# Mutating an antibody Fv against the bacterial ATP synthase epsilon chain

The Fv covers a patch of strands and loops on the bacterial ATP synthase epsilon chain, where leucines and a tyrosine lie beside acidic side chains and exposed backbone.

Target: MKLSLHILTPDKEVLKEEVDEVLVPTVNGELGILPNHVSLLTQIQPGELITINSGKRNSYAITGGYLEVNNNQVNVLGDYAIRSEDIEISKAEEAKKKAEAMMKDKESVENFAEIEAQLRRSLLELKVAQRRRRPQ

Starting Fv: VH: QITLKESGPTLVKPTQTLTLTCTFSGFSLSTFRLGVSWIRQPPGKALEWLASISSTDFKLNNPSLKSRLTVTKDTSKNQVVLTMTNMDPVDTATYYCARIAIDRDGVPALDIWGQGTLVTVSS VL: DIQMTQSPSSLSTSVGDRVTITCRASQDINNDFAWYQQKPGKAPKLLIYAADKLESGVASRFSGSGSGTDFTFTISSLQPEDVATYFCQQSLGGYFTFGQGTKLEIK

Co-folded model of the target and the binder:
Amino acid sequence: MKLSLHILTPDKEVLKEEVDEVLVPTVNGELGILPNHVSLLTQIQPGELITINSGKRNSYAITGGYLEVNNNQVNVLGDYAIRSEDIEISKAEEAKKKAEAMMKDKESVENFAEIEAQLRRSLLELKVAQRRRRPQ
Amino acid sequence: QITLKESGPTLVKPTQTLTLTCTFSGFSLSTFRLGVSWIRQPPGKALEWLASISSTDFKLNNPSLKSRLTVTKDTSKNQVVLTMTNMDPVDTATYYCARIAIDRDGVPALDIWGQGTLVTVSS
Amino acid sequence: DIQMTQSPSSLSTSVGDRVTITCRASQDINNDFAWYQQKPGKAPKLLIYAADKLESGVASRFSGSGSGTDFTFTISSLQPEDVATYFCQQSLGGYFTFGQGTKLEIK
């Protein structure tokens, strides 16, 4: 028995796949979802989502959002999601540097919380991309 | 302008099945992070959540009433339908539908409510 | 199921006073929490979502705080139009539970 996994953002469907297990970073810690999991909706912490299918692990950087589980359907609805192999490390490093500079400037934009979110996204992307480059 | 309106019978006999329709405008259930809930309020009493359905067709029912409730949607008609079986006089209440908006961090709230419809269960 | 205990059940105070209403959840619900205002014969109106975020179009005299099990709703300076019943609501797991309400009146 498998899970039907959808990873969705406002712009696109990042993934639609049947998998054996999903590991999701939730506000209550990492949640492992197997077939016949109880129905729930819960908040996602920014972090790494891991899929396991026939022994193969894939990872995704997921920022804010939530998780829906019902009848072996798993929907991950996030603001931002990216497959680890699609992360451009130099671009993520540039985005981190820009956000850090904007946070230090006392005349930075009124959207300080959004700048903080951008920094957390970049740090997450770098962490996930660095793991992927290591021998597995 | 976002509106929701409840429609259906206002008088139901005990043991009958209640069917209520929520017709809404100003938003679509094809839109990310939206849903509709049904809530009731017996006269002079607290609100009681009944069931929810989201844009992804994710459905939850109140566990205390789970076997009595069915919620469905028709996105093309901007409608959500609640069916509640085996009605009893204690089910007399004002029934509301309300929009669920789920914020960026995944926290739902009932941000827009219909005006409600009183359903009386009596012979 | 998660129980929401609201305090006080009723409150009578003067225009201009600071009003504080509390809710306690029977378990940790993080910030899956909202405050609503309901006037007689009307549907509830969302005031505060995610425990501390002000809904668009809601007056800035309303605020919320808290996380976990203890939540507070505040009106910084009571106005005549604030006479209503106030409800808290938890949403952990997508399952909604409402408090019993606090009836607010003016002396």

All structures and binding effects here come from a prediction model, so they are plausible guesses rather than measurements. Numbering is sequential along each chain, not an antibody scheme. Binder residues are marked VH or VL, and all others belong to the target.

Initially, VH F32 rests against L8, T9, P10 and L77, and VH F58 lies across L40, L41 and E68 to N70. VH R33 and VH R104 form salt bridges with D79. Each mutant is made from the incumbent, the best design so far.

## VH S54G + VH D105G + VL G93L

Predicted binding is about unchanged, and the incumbent stays. VL L93 keeps the backbone hydrogen bond to L41 and adds packing against L40 and T42. However, VH G54 has no hydroxyl to offer E68, and VH R104 loses its salt bridge to D79. Gains and losses may cancel.

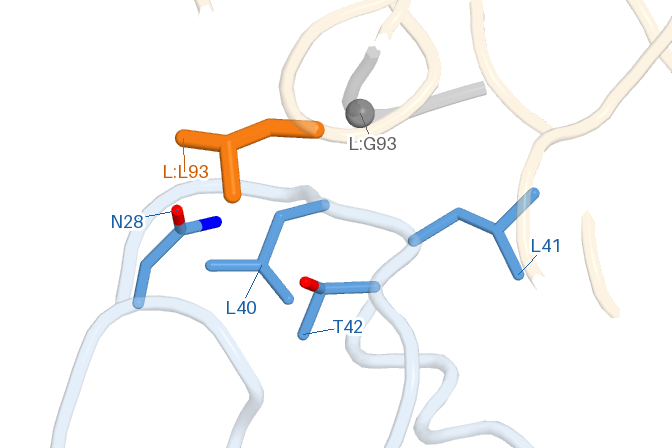
VL G93L beside target N28, L40, L41 and T42, with the old residue gray, the new one orange and the target's residues blue. In every panel, a dashed line is a polar contact in that particular model; the text follows the consensus of the predictions, so the two can differ.

## VH F32I + VH F58M + VH G106D

The calculation strongly disfavors this mutant. No reliable pose emerges, so the new contacts are unknown. Removing two well-packed aromatic rings is a plausible cause, as is placing a charge near L41 and Y66 at VH 106.

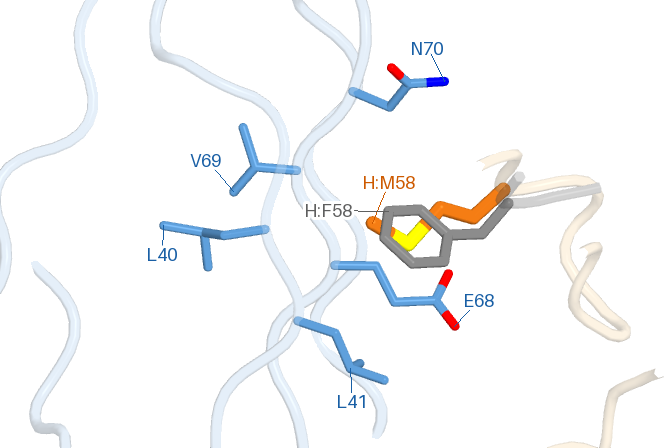
VH F58M with target L40, L41, E68, V69 and N70.

## VL N31S + VL Y95P

The result is a large predicted loss, with no dependable model of the complex. In the incumbent, VL N31 hydrogen-bonds to Q43 and VL Y95 to the S39 backbone. Serine may fall short of Q43, and proline may distort CDR-L3.

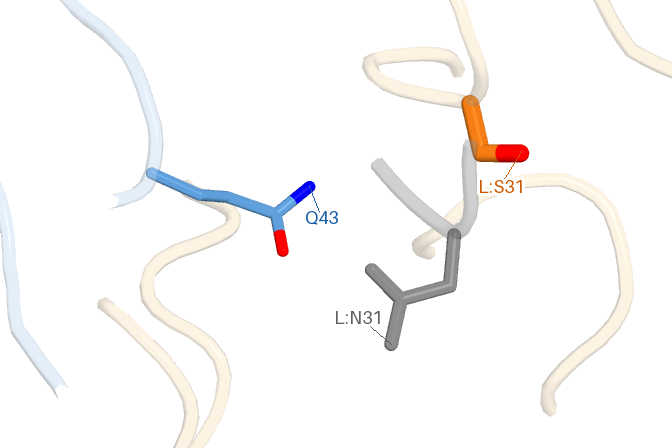
VL N31S beside target Q43.

## VH S54T + VH I102F

This pair is predicted to improve binding and becomes the incumbent. VH T54 preserves the hydrogen bond to E68. VH F102 packs against both L41 and Y66, where isoleucine reaches only Y66, and VH R33 and VH T56 now lean on L77. The larger ring plausibly covers the hydrophobic patch better, although neither mutation is tested alone.

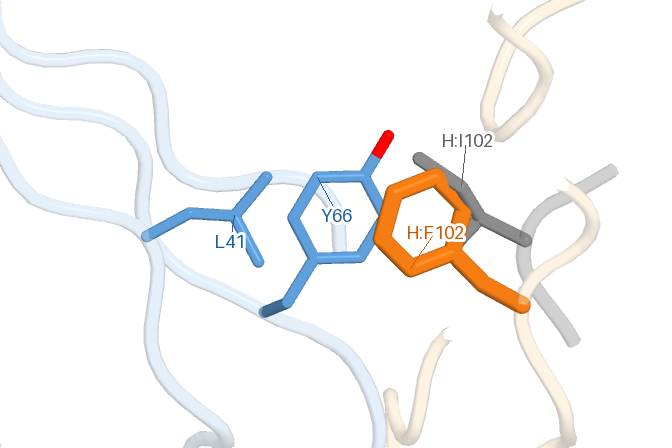
VH I102F with target L41 and Y66.

## VH F32M + VH R33M + VH F102V

Predicted binding falls sharply, and the Fv cannot be placed with confidence. Methionine cannot replace the salt bridge from VH R33 to D79, and the rings facing the L8 and Y66 patches are both gone. Any of these changes could be responsible.

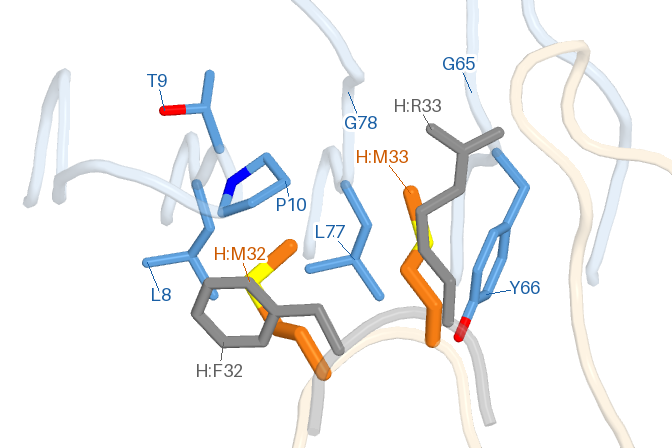
VH F32M + VH R33M near target L8, P10, Y66 and L77.

## VH T56H + VH G106F + VL N30Y

This combination is heavily disfavored by the calculation, leaving its pose uncertain. Histidine replaces a small residue that hydrogen-bonds to E68 and N75 in the incumbent. The other two positions only graze the target beforehand, though a ring at VH 106 might crowd the loop.

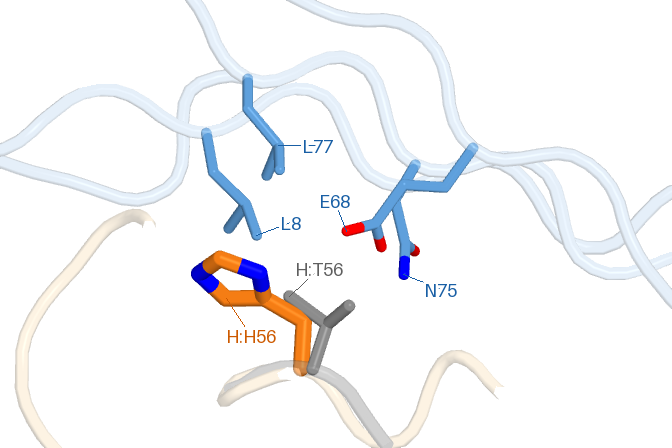
VH T56H among target L8, E68, N75 and L77.

## VH L60Y + VH D105V + VL D32T

A large predicted loss follows. In the incumbent, VH L60 lies against S39, VL D32 hydrogen-bonds to Q43, and VH D105 makes only glancing contact. Without a credible new pose, the contacts do not identify the cause.

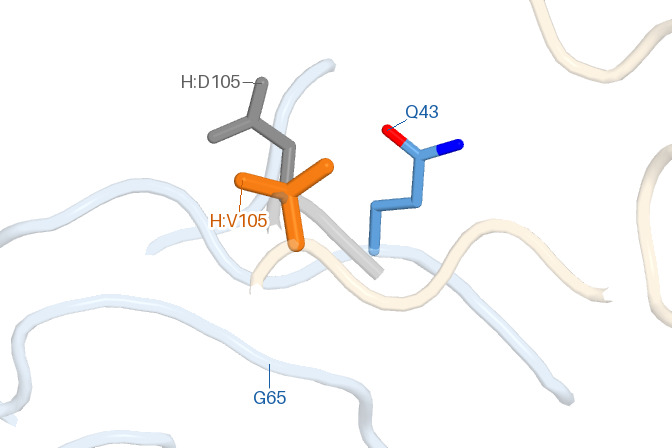
VH D105V near target Q43 and G65.

## VH F58L + VL N31L + VL D32G

These mutations are predicted to impair binding. VH L58 still meets L41, E68 and N70, but no longer L40 or V69. Both VL hydrogen bonds to Q43 disappear, although VH D105 gains one involving backbone. Reduced hydrophobic coverage and lost polar partners may both contribute.

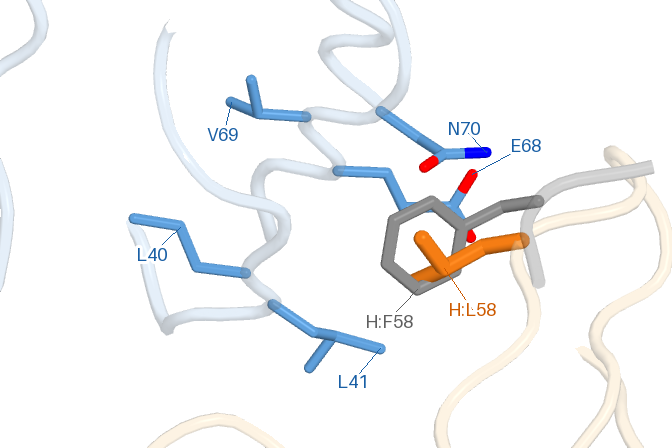
VH F58L with target L40, L41, E68, V69 and N70.

## VH F102L + VH G106Y + VL Y95P

The calculation disfavors this mutant by a wide margin and yields no trustworthy pose. Leucine may cover L41 and Y66 less well than VH F102 does. Removing a glycine and introducing a proline could also reshape both CDR3 loops.

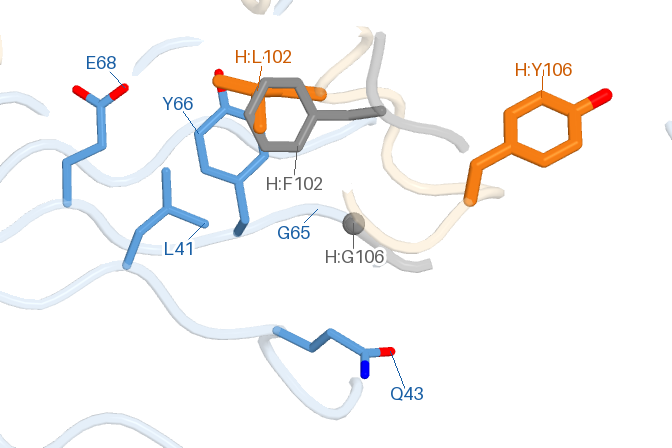
VH G106Y + VH F102L near target L41, Q43, G65, Y66 and E68.

## VH T56L + VH F58H + VL G94V

Binding is predicted to suffer greatly, and the new contacts are unresolved. VH L56 lacks the hydroxyl that serves E68 and N75, while VH H58 offers the target's leucines a more polar ring. Valine might also disturb the backbone hydrogen bond between VL G94 and L41.

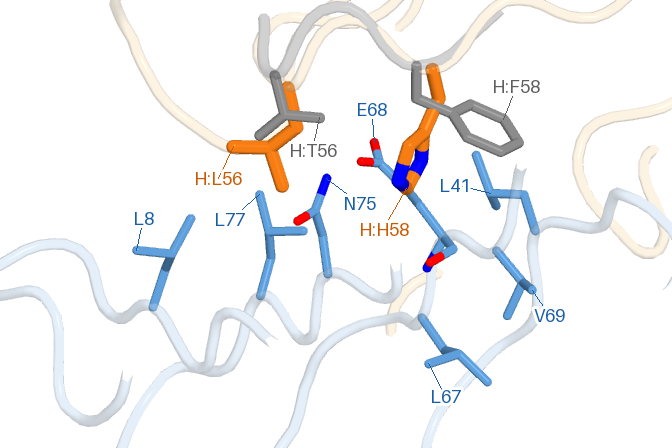
VH F58H + VH T56L near target L41, E68, V69, N75 and L77.

## VH R104Y + VH D105S + VL L92R

The outcome is a predicted loss. VH Y104 retains the backbone hydrogen bond to G65 and rests against D79, but forfeits the incumbent's salt bridges to D79 and E114. The other two positions remain marginal contacts, so the missing charge at VH 104 is a plausible but unisolated cause.

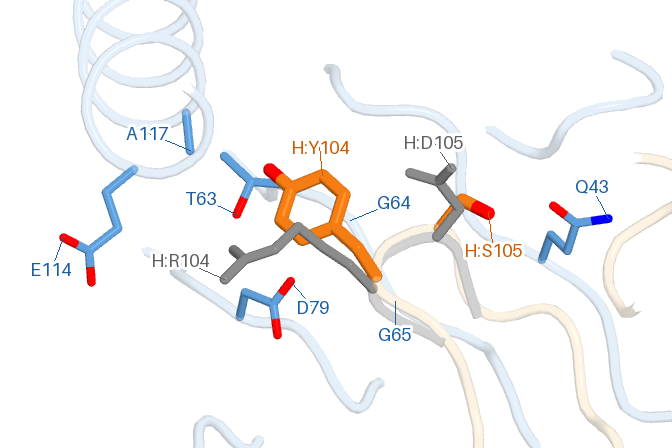
VH R104Y + VH D105S with target Q43, G65, D79, E114 and A117.

## VH A101R + VL N30Y + VL D32A

The calculation favors this mutant, making it the incumbent. VL Y30 packs against V27 and hydrogen-bonds to N28, engaging a loop that asparagine only brushes. This may outweigh the lost bond from VL D32 to Q43 and some lost CDR-H2 contacts. VH 101 makes no stable contact before or after, so its share is unclear.

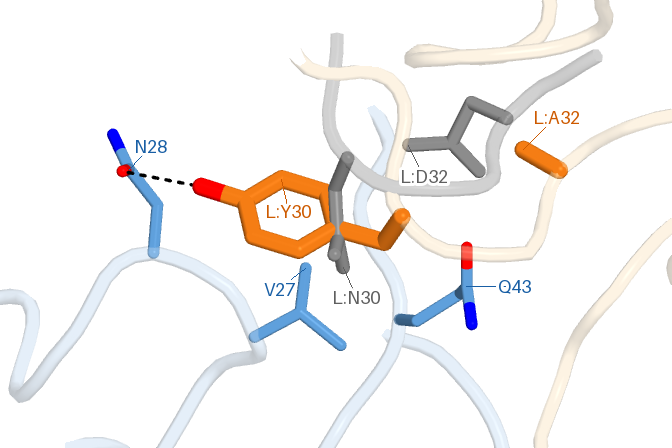
VL N30Y + VL D32A with target V27, N28 and Q43.

## VH R104K + VH D105P

This pair is disfavored by the calculation. VH K104 keeps the charge but merely skims Y66, losing arginine's hold on G65, D79, E114 and A117. VH P105 gains a backbone hydrogen bond to Q43. Lysine may lack the reach and geometry of a guanidinium group, or proline may redirect the loop.

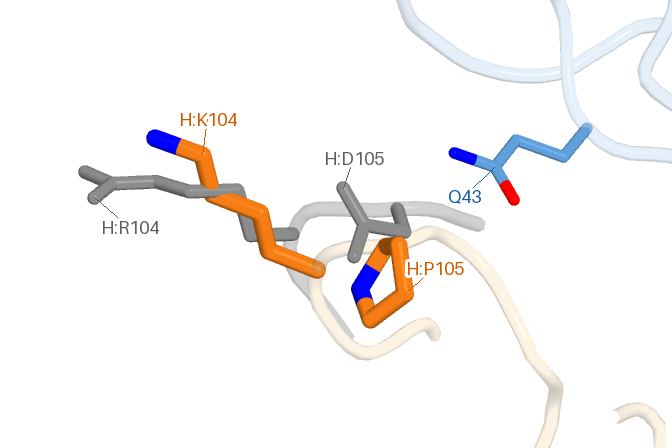
VH R104K + VH D105P near target Q43.

## VH F32I + VH T56S + VH F102M

The predicted loss is large, and no pose is reliable. Serine could still hydrogen-bond to E68, so suspicion falls more on removing the rings that cover L8 and L77 on one side and L41 and Y66 on the other.

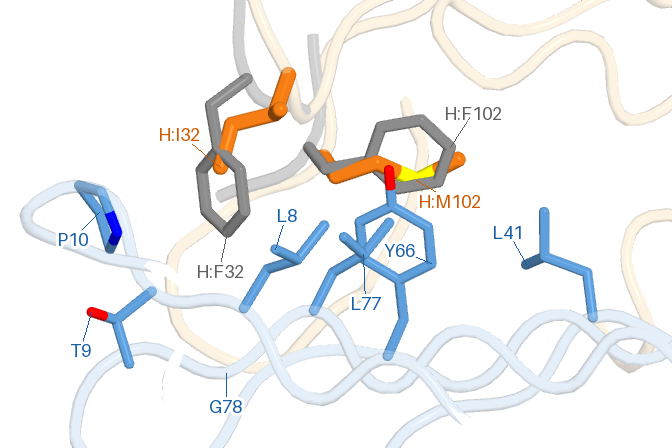
VH F32I + VH F102M near target L8, P10, L41, Y66 and L77.

## VH S55H + VH I100L + VL Y95I

This mutant brings a predicted gain and replaces the incumbent. VH H55 comes lightly against Y66 and L77, where serine has no stable contact. Neither VH 100 nor VL 95 steadily engages the target just before or after the change. Elsewhere, VH F32 adds G78 and VH L60 adds L41, while VH R33 leaves L77 and VH V107 leaves Q43. These shifts do not clearly explain the gain.

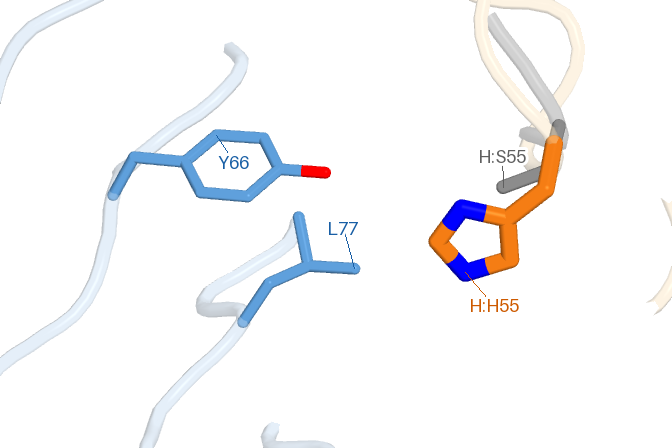
VH S55H beside target Y66 and L77.

## The resulting design

Best design overall: VH: QITLKESGPTLVKPTQTLTLTCTFSGFSLSTFRLGVSWIRQPPGKALEWLASITHTDFKLNNPSLKSRLTVTKDTSKNQVVLTMTNMDPVDTATYYCARLRFDRDGVPALDIWGQGTLVTVSS VL: DIQMTQSPSSLSTSVGDRVTITCRASQDIYNAFAWYQQKPGKAPKLLIYAADKLESGVASRFSGSGSGTDFTFTISSLQPEDVATYFCQQSLGGIFTFGQGTKLEIK

It carries VH S54T + S55H + I100L + A101R + I102F and VL N30Y + D32A + Y95I. The calculation strongly favors it over the start and models its interface with confidence.

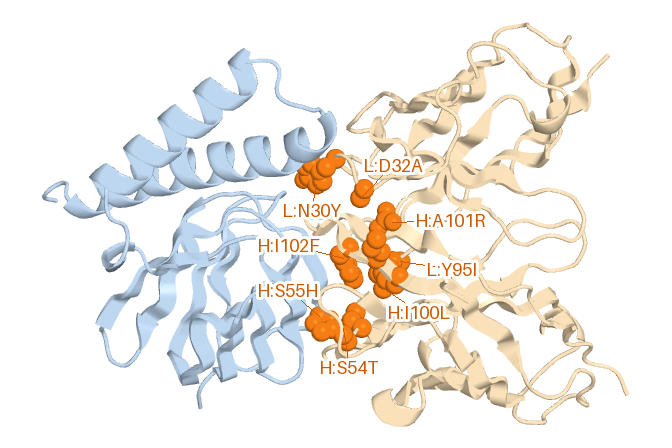
The final complex, with the target pale blue, the binder pale orange and side chains that differ from the start as orange spheres.

## What this target wants

The predictions favor aromatic coverage of the hydrophobic patches: VH F32 on L8, P10 and L77, VH F58 on L40 and L41, and VH F102 on L41 and Y66. Around this core, they favor small hydroxyl side chains at VH 54 and VH 56 for E68, and arginines at VH 33 and VH 104 for D79, the latter also reaching E114. At the rim, VH D105 pairs with R120, VL Y30 engages V27 and N28, and VL N31 hydrogen-bonds to Q43.

The calculation disfavors mutants that replace the core phenylalanines or either of those arginines, remove the VH 56 hydroxyl, enlarge VH G106, or put proline at VL 95 or VH 105. Because every mutation comes with others, each single-position preference remains an inference.